# Nanobody mutations at the interface with cytochrome c oxidase subunit II

The target was cytochrome c oxidase subunit II from Pseudomonadota, possibly a single domain of it.

Target sequence: MSNQSERIEASRTRITKLVFPHDTNPIGTLYGGTALHWMDEVAFLTATRYARCQVVTVSMDRVDFKVPIPQGAIVELIGEVERVGRTSMVVRVQILMENAETGEQKLAIEGRLVMVAVDESMEPTPIV

Starting nanobody (numbered sequentially, like the target): QVQLQESGGGLVQAGGSLRLSCAASGTIDDIYNTGWYRQAPGKEREFVATISRFGRIFYADSVKGRFTISRDNAKNTVYLQMNSLKPEDTAVYYCAVRLYGEVTMKYWGQGTQVTVSS

A model of the two together, with the target as the first chain:
């Protein structure tokens, strides 16, 4: 296993959340905007852990809302660095719904966020 | 295209406060970050603060604890509250935005002068 592969694994981020009523629209499903916000947070944590410096979100690519997420759902957000460039990282973020009785997980939302390492002047900096 | 208008600059004594405003118009849905930069005469432009679309904030070390960036989405306006001002804060302050998919700031305001007297 390469040093990069070990670093990717060490930066992997898992967050478990309960979907509260205030996270949902009137018909009881998770707002798309709230899901995007959670994905940004997970990508930020994942990229920060990998780069060990300040990072910024540059883009969210191809966010796929596969199934609606109901109020009261248990979800797990998983962030993993998929690709590493000179100053950038592609972080794949998945939101999995968990069956409360069996623990089985179903992929509900997936997307890729481009995260860039930045210096104290907010300029792109090499990931070392 | 995004147009930015800064306001709120002026002359203030050391220890005083000012609040800068950056009003955005145009294709504002493309904005991912809004930031403040400053440039003193004879010096390079330097970063001051940014706020992202999702509310993540960065500050330059020289202003942490004294300056606060915030956003009013209803007015499409980003603010910089500057407290405990020092003569070293004297500069032209620029608002700038970074768009979705861009790595650097793309649109800049015309600037507003802040002068802090000792």
């Amino acid at each position: 296993m390469s040093n990069q592969s070990e670093r990717i694994e060490a930066s992997r981020t898992r967050i478990t959340k309960l979907v509260f009523p205030h996270d949902t629209n009137p018909i009881g499903t998770l707002y798309g905007g709230t899901a995007l916000h959670w994905m940004d947070e997970v990508a930020f944590l994942t990229a920060t852990r990998y780069a060990r410096c300040q990072v910024v979100t540059v883009s969210m690519d191809r966010v796929d809302f596969k199934v609606p997420i109901p109020q009261g759902a248990i979800v797990e957000l998983i962030g993993e660095v998929e690709r590493v460039g000179r100053t950038s990282m592609v972080v794949r973020v998945q939101i999995l719904m968990e069956n409360a009785e069996t623990g089985e997980q179903k992929l509900a939302i997936e997307g890729r966020l481009v995260m860039v390492a930045v210096d104290e002047s907010m300029e792109p900096t090499p990931i070392v | 295209q995004v147009q930015l208008q800064e306001s709120g600059g002026g002359l203030v004594q050391a220890g005083g406060s000012l609040r800068l405003s950056c009003a955005a118009s145009g294709t504002i849905d493309d904005i991912y970050n809004t930031g403040w930069y400053r440039q003193a005469p004879g010096k390079e432009r330097e970063f001051v603060a940014t706020i992202s679309r999702f509310g993540r904030i960065f500050y330059a070390d020289s202003v942490k604890g004294r300056f606060t960036i915030s956003r009013d989405n209803a007015k499409n306006t980003v603010y910089l509250q500057m407290n405990s001002l020092k003569p070293e804060d004297t500069a032209v302050y620029y608002c700038a935005v970074r768009l979705y998919g861009e790595v650097t700031m793309k649109y800049w305001g015309q600037g507003t002068q802040v002068t802090v007297s000792s």

All structures and binding effects described here came from computation rather than experiment.

## Contacts around target residues 54–58

The Phe58Tyr/Val103Pro variant's predicted affinity for the target, compared with that of the starting design, was lower. In CDR2, binder Phe58 had rested against target Phe44, Gln54 and Met122. Tyrosine kept the latter two and formed a hydrogen bond to the backbone of target Val55, but lost Phe44. In CDR3, proline met target Pro124 just as valine had. Proline restricts the backbone and lacks an amide hydrogen, so it may have carried a cost that the contacts did not reveal, but this variant could not separate the two mutations. The starting design remained the parent.

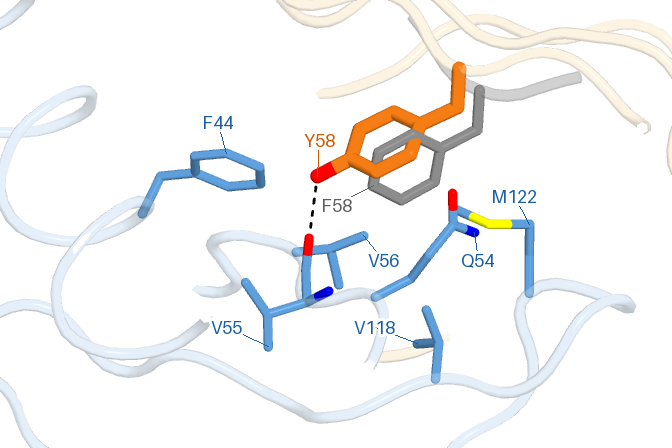
Phe58Tyr is shown with target Phe44, Gln54, Val55 and Met122, with the old side chain in gray, the new one in orange and target residues in blue. Throughout, dashed lines are the polar contacts of just the one model drawn; the text follows the consensus of the predictions, so the two can differ.

Taken on its own, Tyr32Val in CDR1 appeared to disfavor predicted binding strongly. The tyrosine had lain against target strand residue Thr57, whereas valine only grazed Thr57 and Val58. Binder Phe58 also lost contact with target Phe44. The short, branched side chain probably could not fill the space occupied by the ring, and the mutation was discarded.

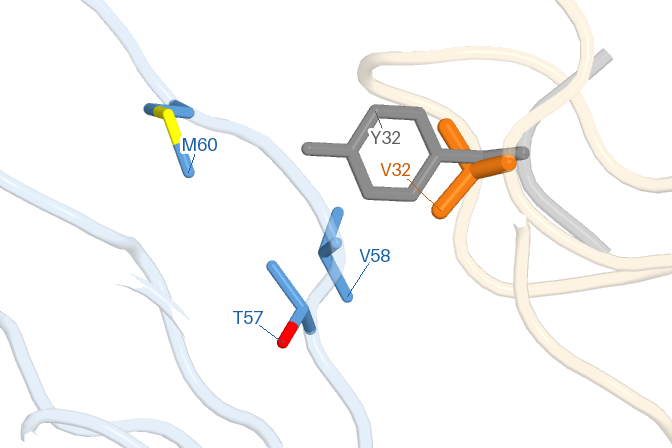
Tyr32Val is shown with target Thr57, Val58 and Met60.

## CDR2 at the helix and CDR3 at the strand

Relative to the parent, Arg56Asn/Tyr100Ile greatly weakened the predicted association with the target. Binder Arg56, in CDR2, had formed a salt bridge with target Asp40 and leaned on Phe44, both helical residues. Binder Tyr100, in CDR3, had covered target Ser59 and Met60 and hydrogen-bonded to the Met60 backbone. The variant could not be placed reliably on the target, so its contacts were unknown. Asparagine lacks arginine's charge and reach, and isoleucine has no side-chain hydrogen-bond donor; either could have contributed. Neither was kept.

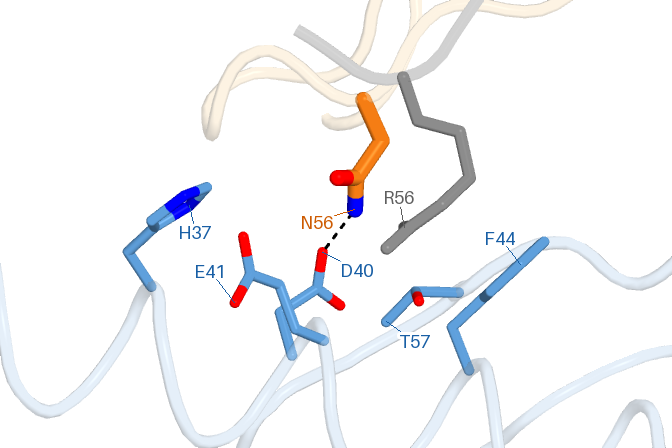
Arg56Asn is shown with target His37, Asp40, Glu41 and Phe44.

When the binder was modified through Arg56Thr alone, its computed affinity for the target fell sharply. No dependable binding geometry emerged. Threonine is polar but short and neutral, and presumably could neither pair with target Asp40 nor extend along Phe44. Losing this arginine was thus sufficient for a large predicted penalty, and it was retained.

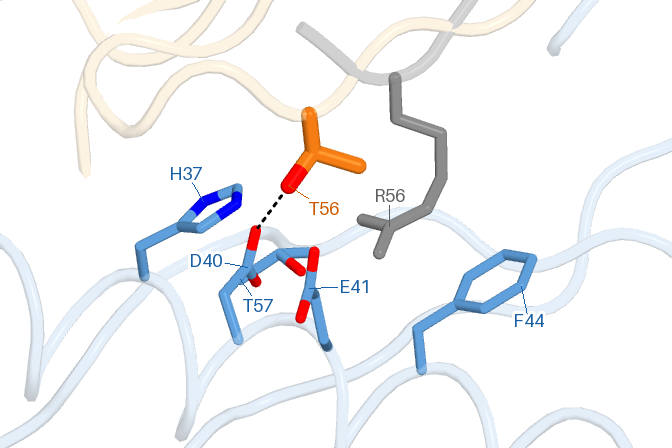
Arg56Thr is shown with target Asp40, Glu41 and Phe44.

Seemingly, the Gly101Tyr variant's modelled affinity was far below the parent's. Binder Gly101, in CDR3, had made a backbone-to-backbone hydrogen bond with target Val58, and with tyrosine the arrangement of the complex became uncertain. Glycine allows a close approach and backbone angles that other residues adopt poorly. A bulky ring may have prevented either, so glycine stayed.

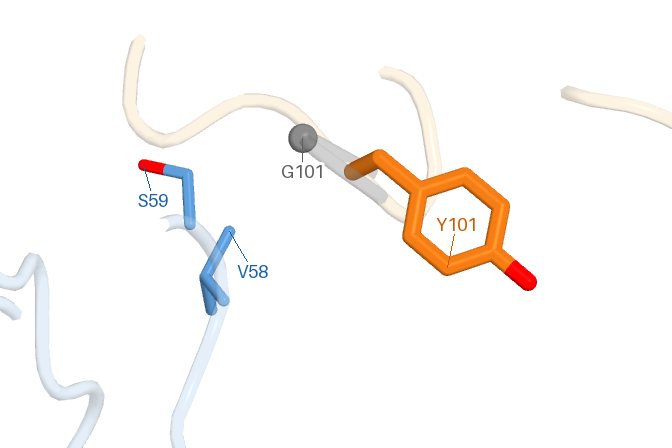
Gly101Tyr is shown with target Val58 and Ser59.

By itself, Tyr100Glu was predicted to disfavor binding heavily. The contacts of tyrosine with target Ser59 and Met60 gave way to a complex with no trustworthy orientation. Glutamate removed a hydrogen-bond donor and would have brought a negative charge near target Asp61, making repulsion a plausible cause. The parent was unchanged.

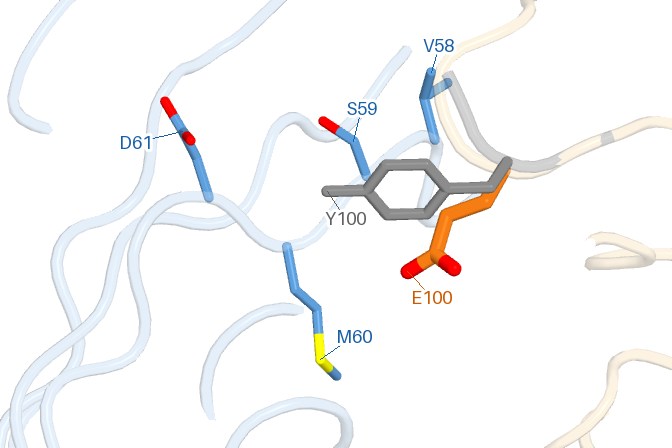
Tyr100Glu, overlaid on the parent's pose, is shown with target Ser59, Met60 and Asp61.

Compared with the parent, Arg56Val weakened the modelled association by a wide margin. Once more the binder could not be positioned with confidence. Valine offered a nonpolar surface that might have suited target Phe44, but it is short and cannot form a salt bridge with Asp40. Together with the threonine result, this suggested that the site needed length, positive charge or both. The mutation was dropped.

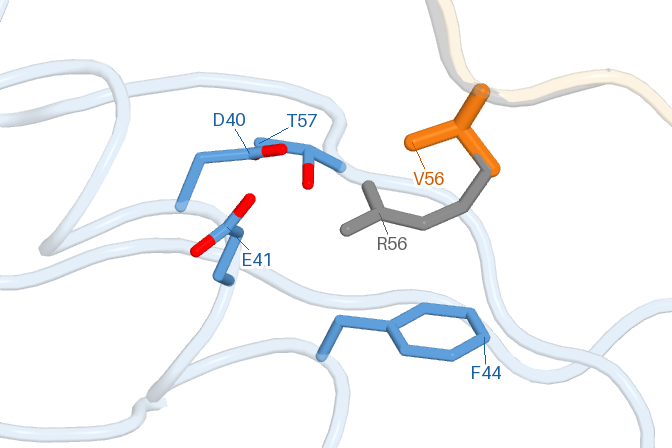
Arg56Val, overlaid on the parent's pose, is shown with target Asp40, Glu41 and Phe44.

With Phe54Asp introduced into CDR2, the binder's predicted affinity fell steeply. The phenyl ring had nestled among target Leu36, His37 and Asp40 of the helix and Met60 of the strand. The aspartate variant yielded no reliable model of the complex. It probably both emptied a partly hydrophobic site and set a carboxylate beside target Asp40, and phenylalanine was kept.

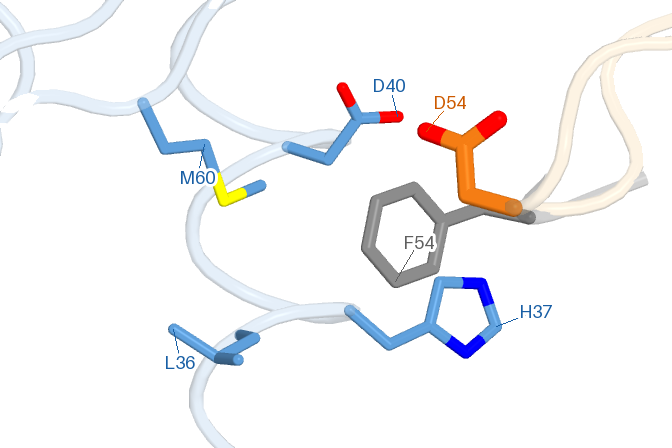
Phe54Asp, overlaid on the parent's pose, is shown with target Leu36, His37, Asp40 and Met60.

## Binder positions 98 and 100 and accompanying CDR2 sites

The Ile57Thr/Tyr100Arg variant's computed affinity, compared with that of the parent, was higher. Binder position 57, in CDR2, made no persistent target contact with either side chain. Binder Arg100 preserved tyrosine's contact with target Ser59 and its hydrogen bond to the Met60 backbone, and traded packing against Met60 for a salt bridge with target Asp61. Nearby, binder Tyr32 gained contacts with target Val58 and Ser59 and a hydrogen bond to the Met60 backbone, while binder Phe54 lost touch with target His37.

Charge pairing with target Asp61 was the likeliest explanation and fitted the earlier glutamate result, although an indirect contribution from Ile57Thr could not be excluded. Both mutations were carried into the new parent.

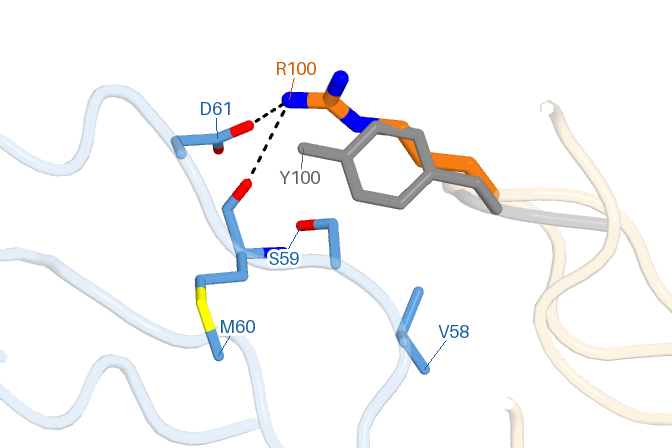
Tyr100Arg is shown with target Ser59, Met60 and Asp61.

Taken alone, Arg98Lys in CDR3 appeared to disfavor computed binding severely. The arginine had hydrogen-bonded to the backbone of target Thr57 and lain against Val58, whereas lysine merely brushed target Val56. A new backbone hydrogen bond between binder Phe54 and target His37 did not compensate. Because the charge was preserved, the reach and flat, hydrogen-bonding guanidinium group of arginine were probably what mattered. Lysine was not adopted.

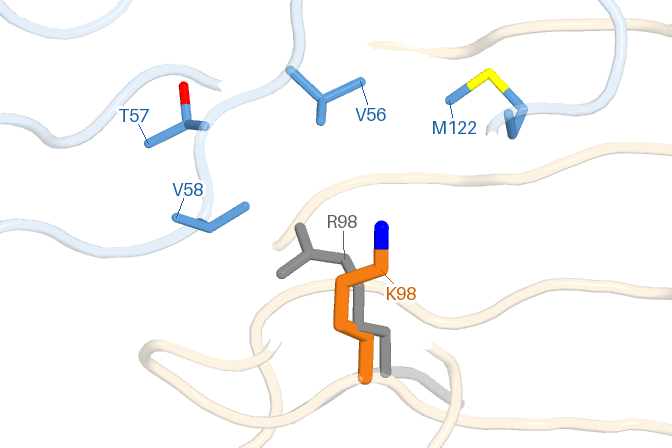
Arg98Lys is shown with target Val56, Thr57 and Val58.

Relative to the parent, Phe58Arg/Arg98Asn greatly weakened the predicted association. Binder Phe58 had been seated among target Phe44, Gln54, Val56 and Met122, but arginine made only glancing contact with Gln54, Asp119, Glu120 and Met122. Binder Asn98 had no lasting target contact, so the bond from this position to the Thr57 backbone was again lost.

Elsewhere, binder Asn33 gained a hydrogen bond to that backbone and binder Phe54 a backbone hydrogen bond to target His37, while framework Phe47 parted from target Ser121. The lysine result suggested that losing Arg98 could account for much of the decline, leaving the share of Phe58Arg unresolved. Both mutations were discarded.

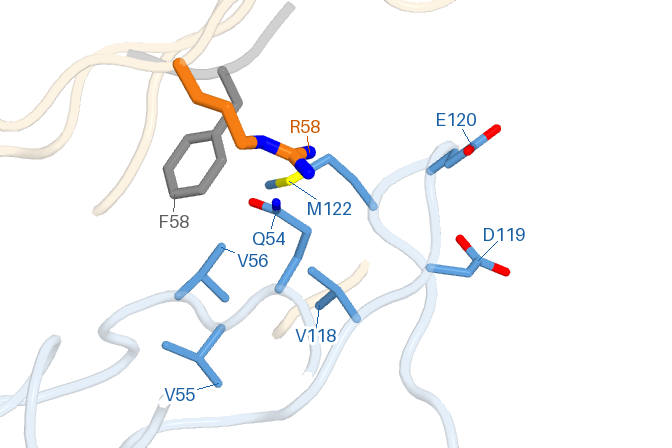
Phe58Arg is shown with target Gln54, Asp119, Glu120 and Met122.

## The site beside target Val55 and the surrounding binder loops

The binder was next modified through Phe58Tyr alone, and its predicted affinity rose. The ring kept target Val56 and Met122, gave up Phe44 and Gln54, and gained both packing against Val55 and a hydrogen bond to its backbone. The hydroxyl apparently supplied a polar anchor while preserving an aromatic fit. This made Val103Pro the more likely liability in the first variant, although the two parents differed at positions 57 and 100. The Tyr58 design became the parent.

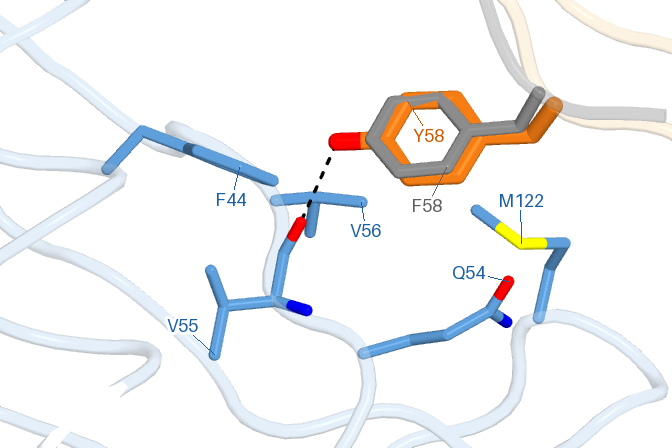
Phe58Tyr is shown with target Phe44, Gln54, Val55, Val56 and Met122.

The Asn33Leu/Tyr58Phe variant's modelled affinity seemed lower than the parent's. In CDR1, leucine made firm contact with target Val56, where asparagine had only skimmed Thr57. However, restoring phenylalanine removed the packing and hydrogen bond at target Val55, with the ring returning to Gln54, and binder Arg98 lost its bond to the target Thr57 backbone. The reversion alone would have been expected to cost affinity, so leucine's own effect remained unclear. Neither mutation was retained.

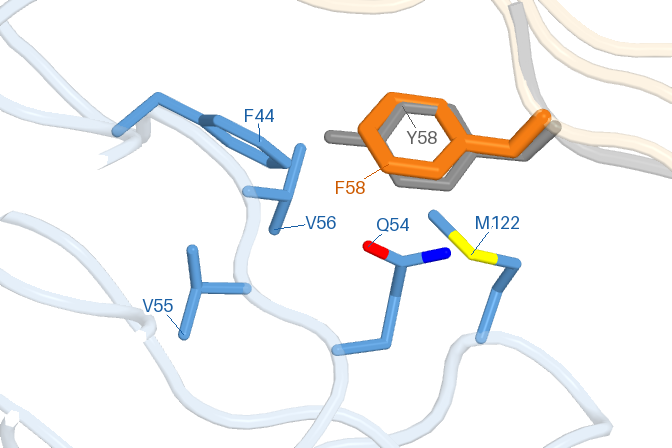
Tyr58Phe is shown with target Gln54, Val55, Val56 and Met122.

On its own, Arg100Asp was predicted to disfavor binding strongly. In this parent, the arginine had rested on target Ser59 and paired with target Asp61; with aspartate, no credible placement was obtained. As with glutamate, an acidic side chain was probably repelled by the target's carboxylate. Arginine remained in place.

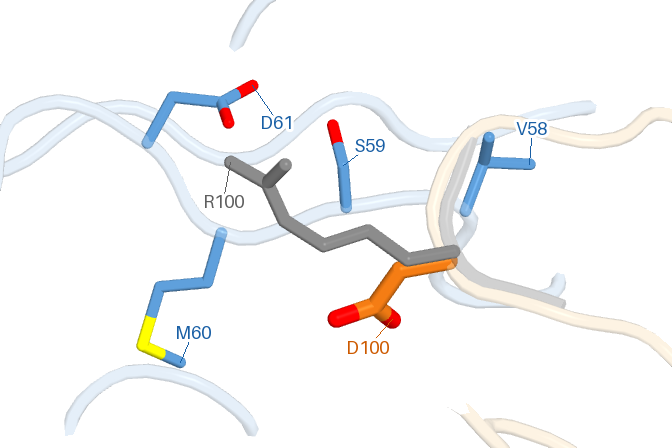
Arg100Asp, overlaid on the parent's pose, is shown with target Ser59, Met60 and Asp61.

Relative to the parent, Arg53Lys/Glu102Gln left the computed association essentially unaltered. Binder position 53, in CDR2, had no consistent target contact as arginine or lysine, and position 102, in CDR3, only grazed target Val58 as glutamate or glutamine. Conservative changes at such peripheral sites presumably mattered little, and the parent was kept.

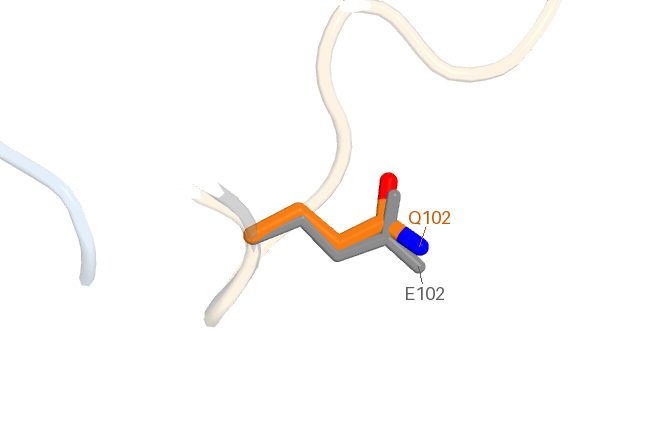
Glu102Gln is shown, with no target residue near enough to be drawn.

## The complete interface

The best design overall carried Ile57Thr/Phe58Tyr/Tyr100Arg. It was predicted to bind far better than the starting nanobody, and its interface was modelled with confidence.

Final sequence: QVQLQESGGGLVQAGGSLRLSCAASGTIDDIYNTGWYRQAPGKEREFVATISRFGRTYYADSVKGRFTISRDNAKNTVYLQMNSLKPEDTAVYYCAVRLRGEVTMKYWGQGTQVTVSS

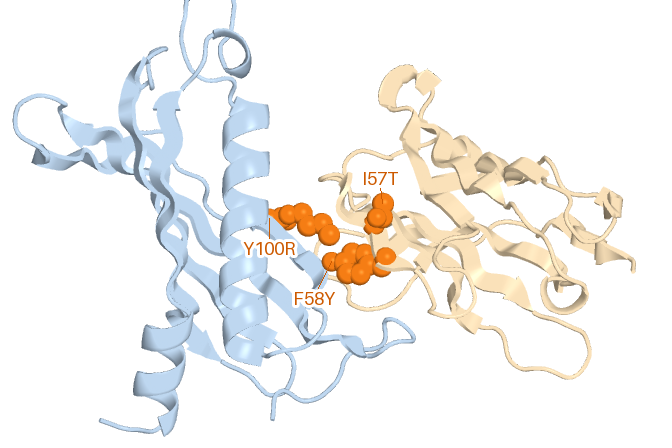
The whole final complex is shown with the target in pale blue, the binder in pale orange and the side chains that differ from the start as orange spheres.

Along target strand residues 55–61, the predictions favored a binder that combined backbone hydrogen bonds with close packing. Binder Tyr58 engaged the backbone of target Val55, Arg98 that of Thr57, Gly101 that of Val58, and Tyr32 that of Met60. These positions preferred, respectively, a hydroxyl-bearing ring, arginine even over lysine, glycine over a bulky ring, and a large aromatic over a short branched side chain.

The predictions also favored arginines at binder positions 56 and 100, opposite target Asp40 and Asp61, and a hydrophobic ring at binder position 54 between the helix and target Met60. Binder Phe47 and Val103 added contacts with the target's Ser121–Pro124 loop, while binder Asp61 lay near the like-charged target Glu120, a possible liability that went untested. The changes to avoid, by these predictions, were acidic residues at binder positions 54 and 100, short neutral residues at 56 and, less certainly, proline at 103.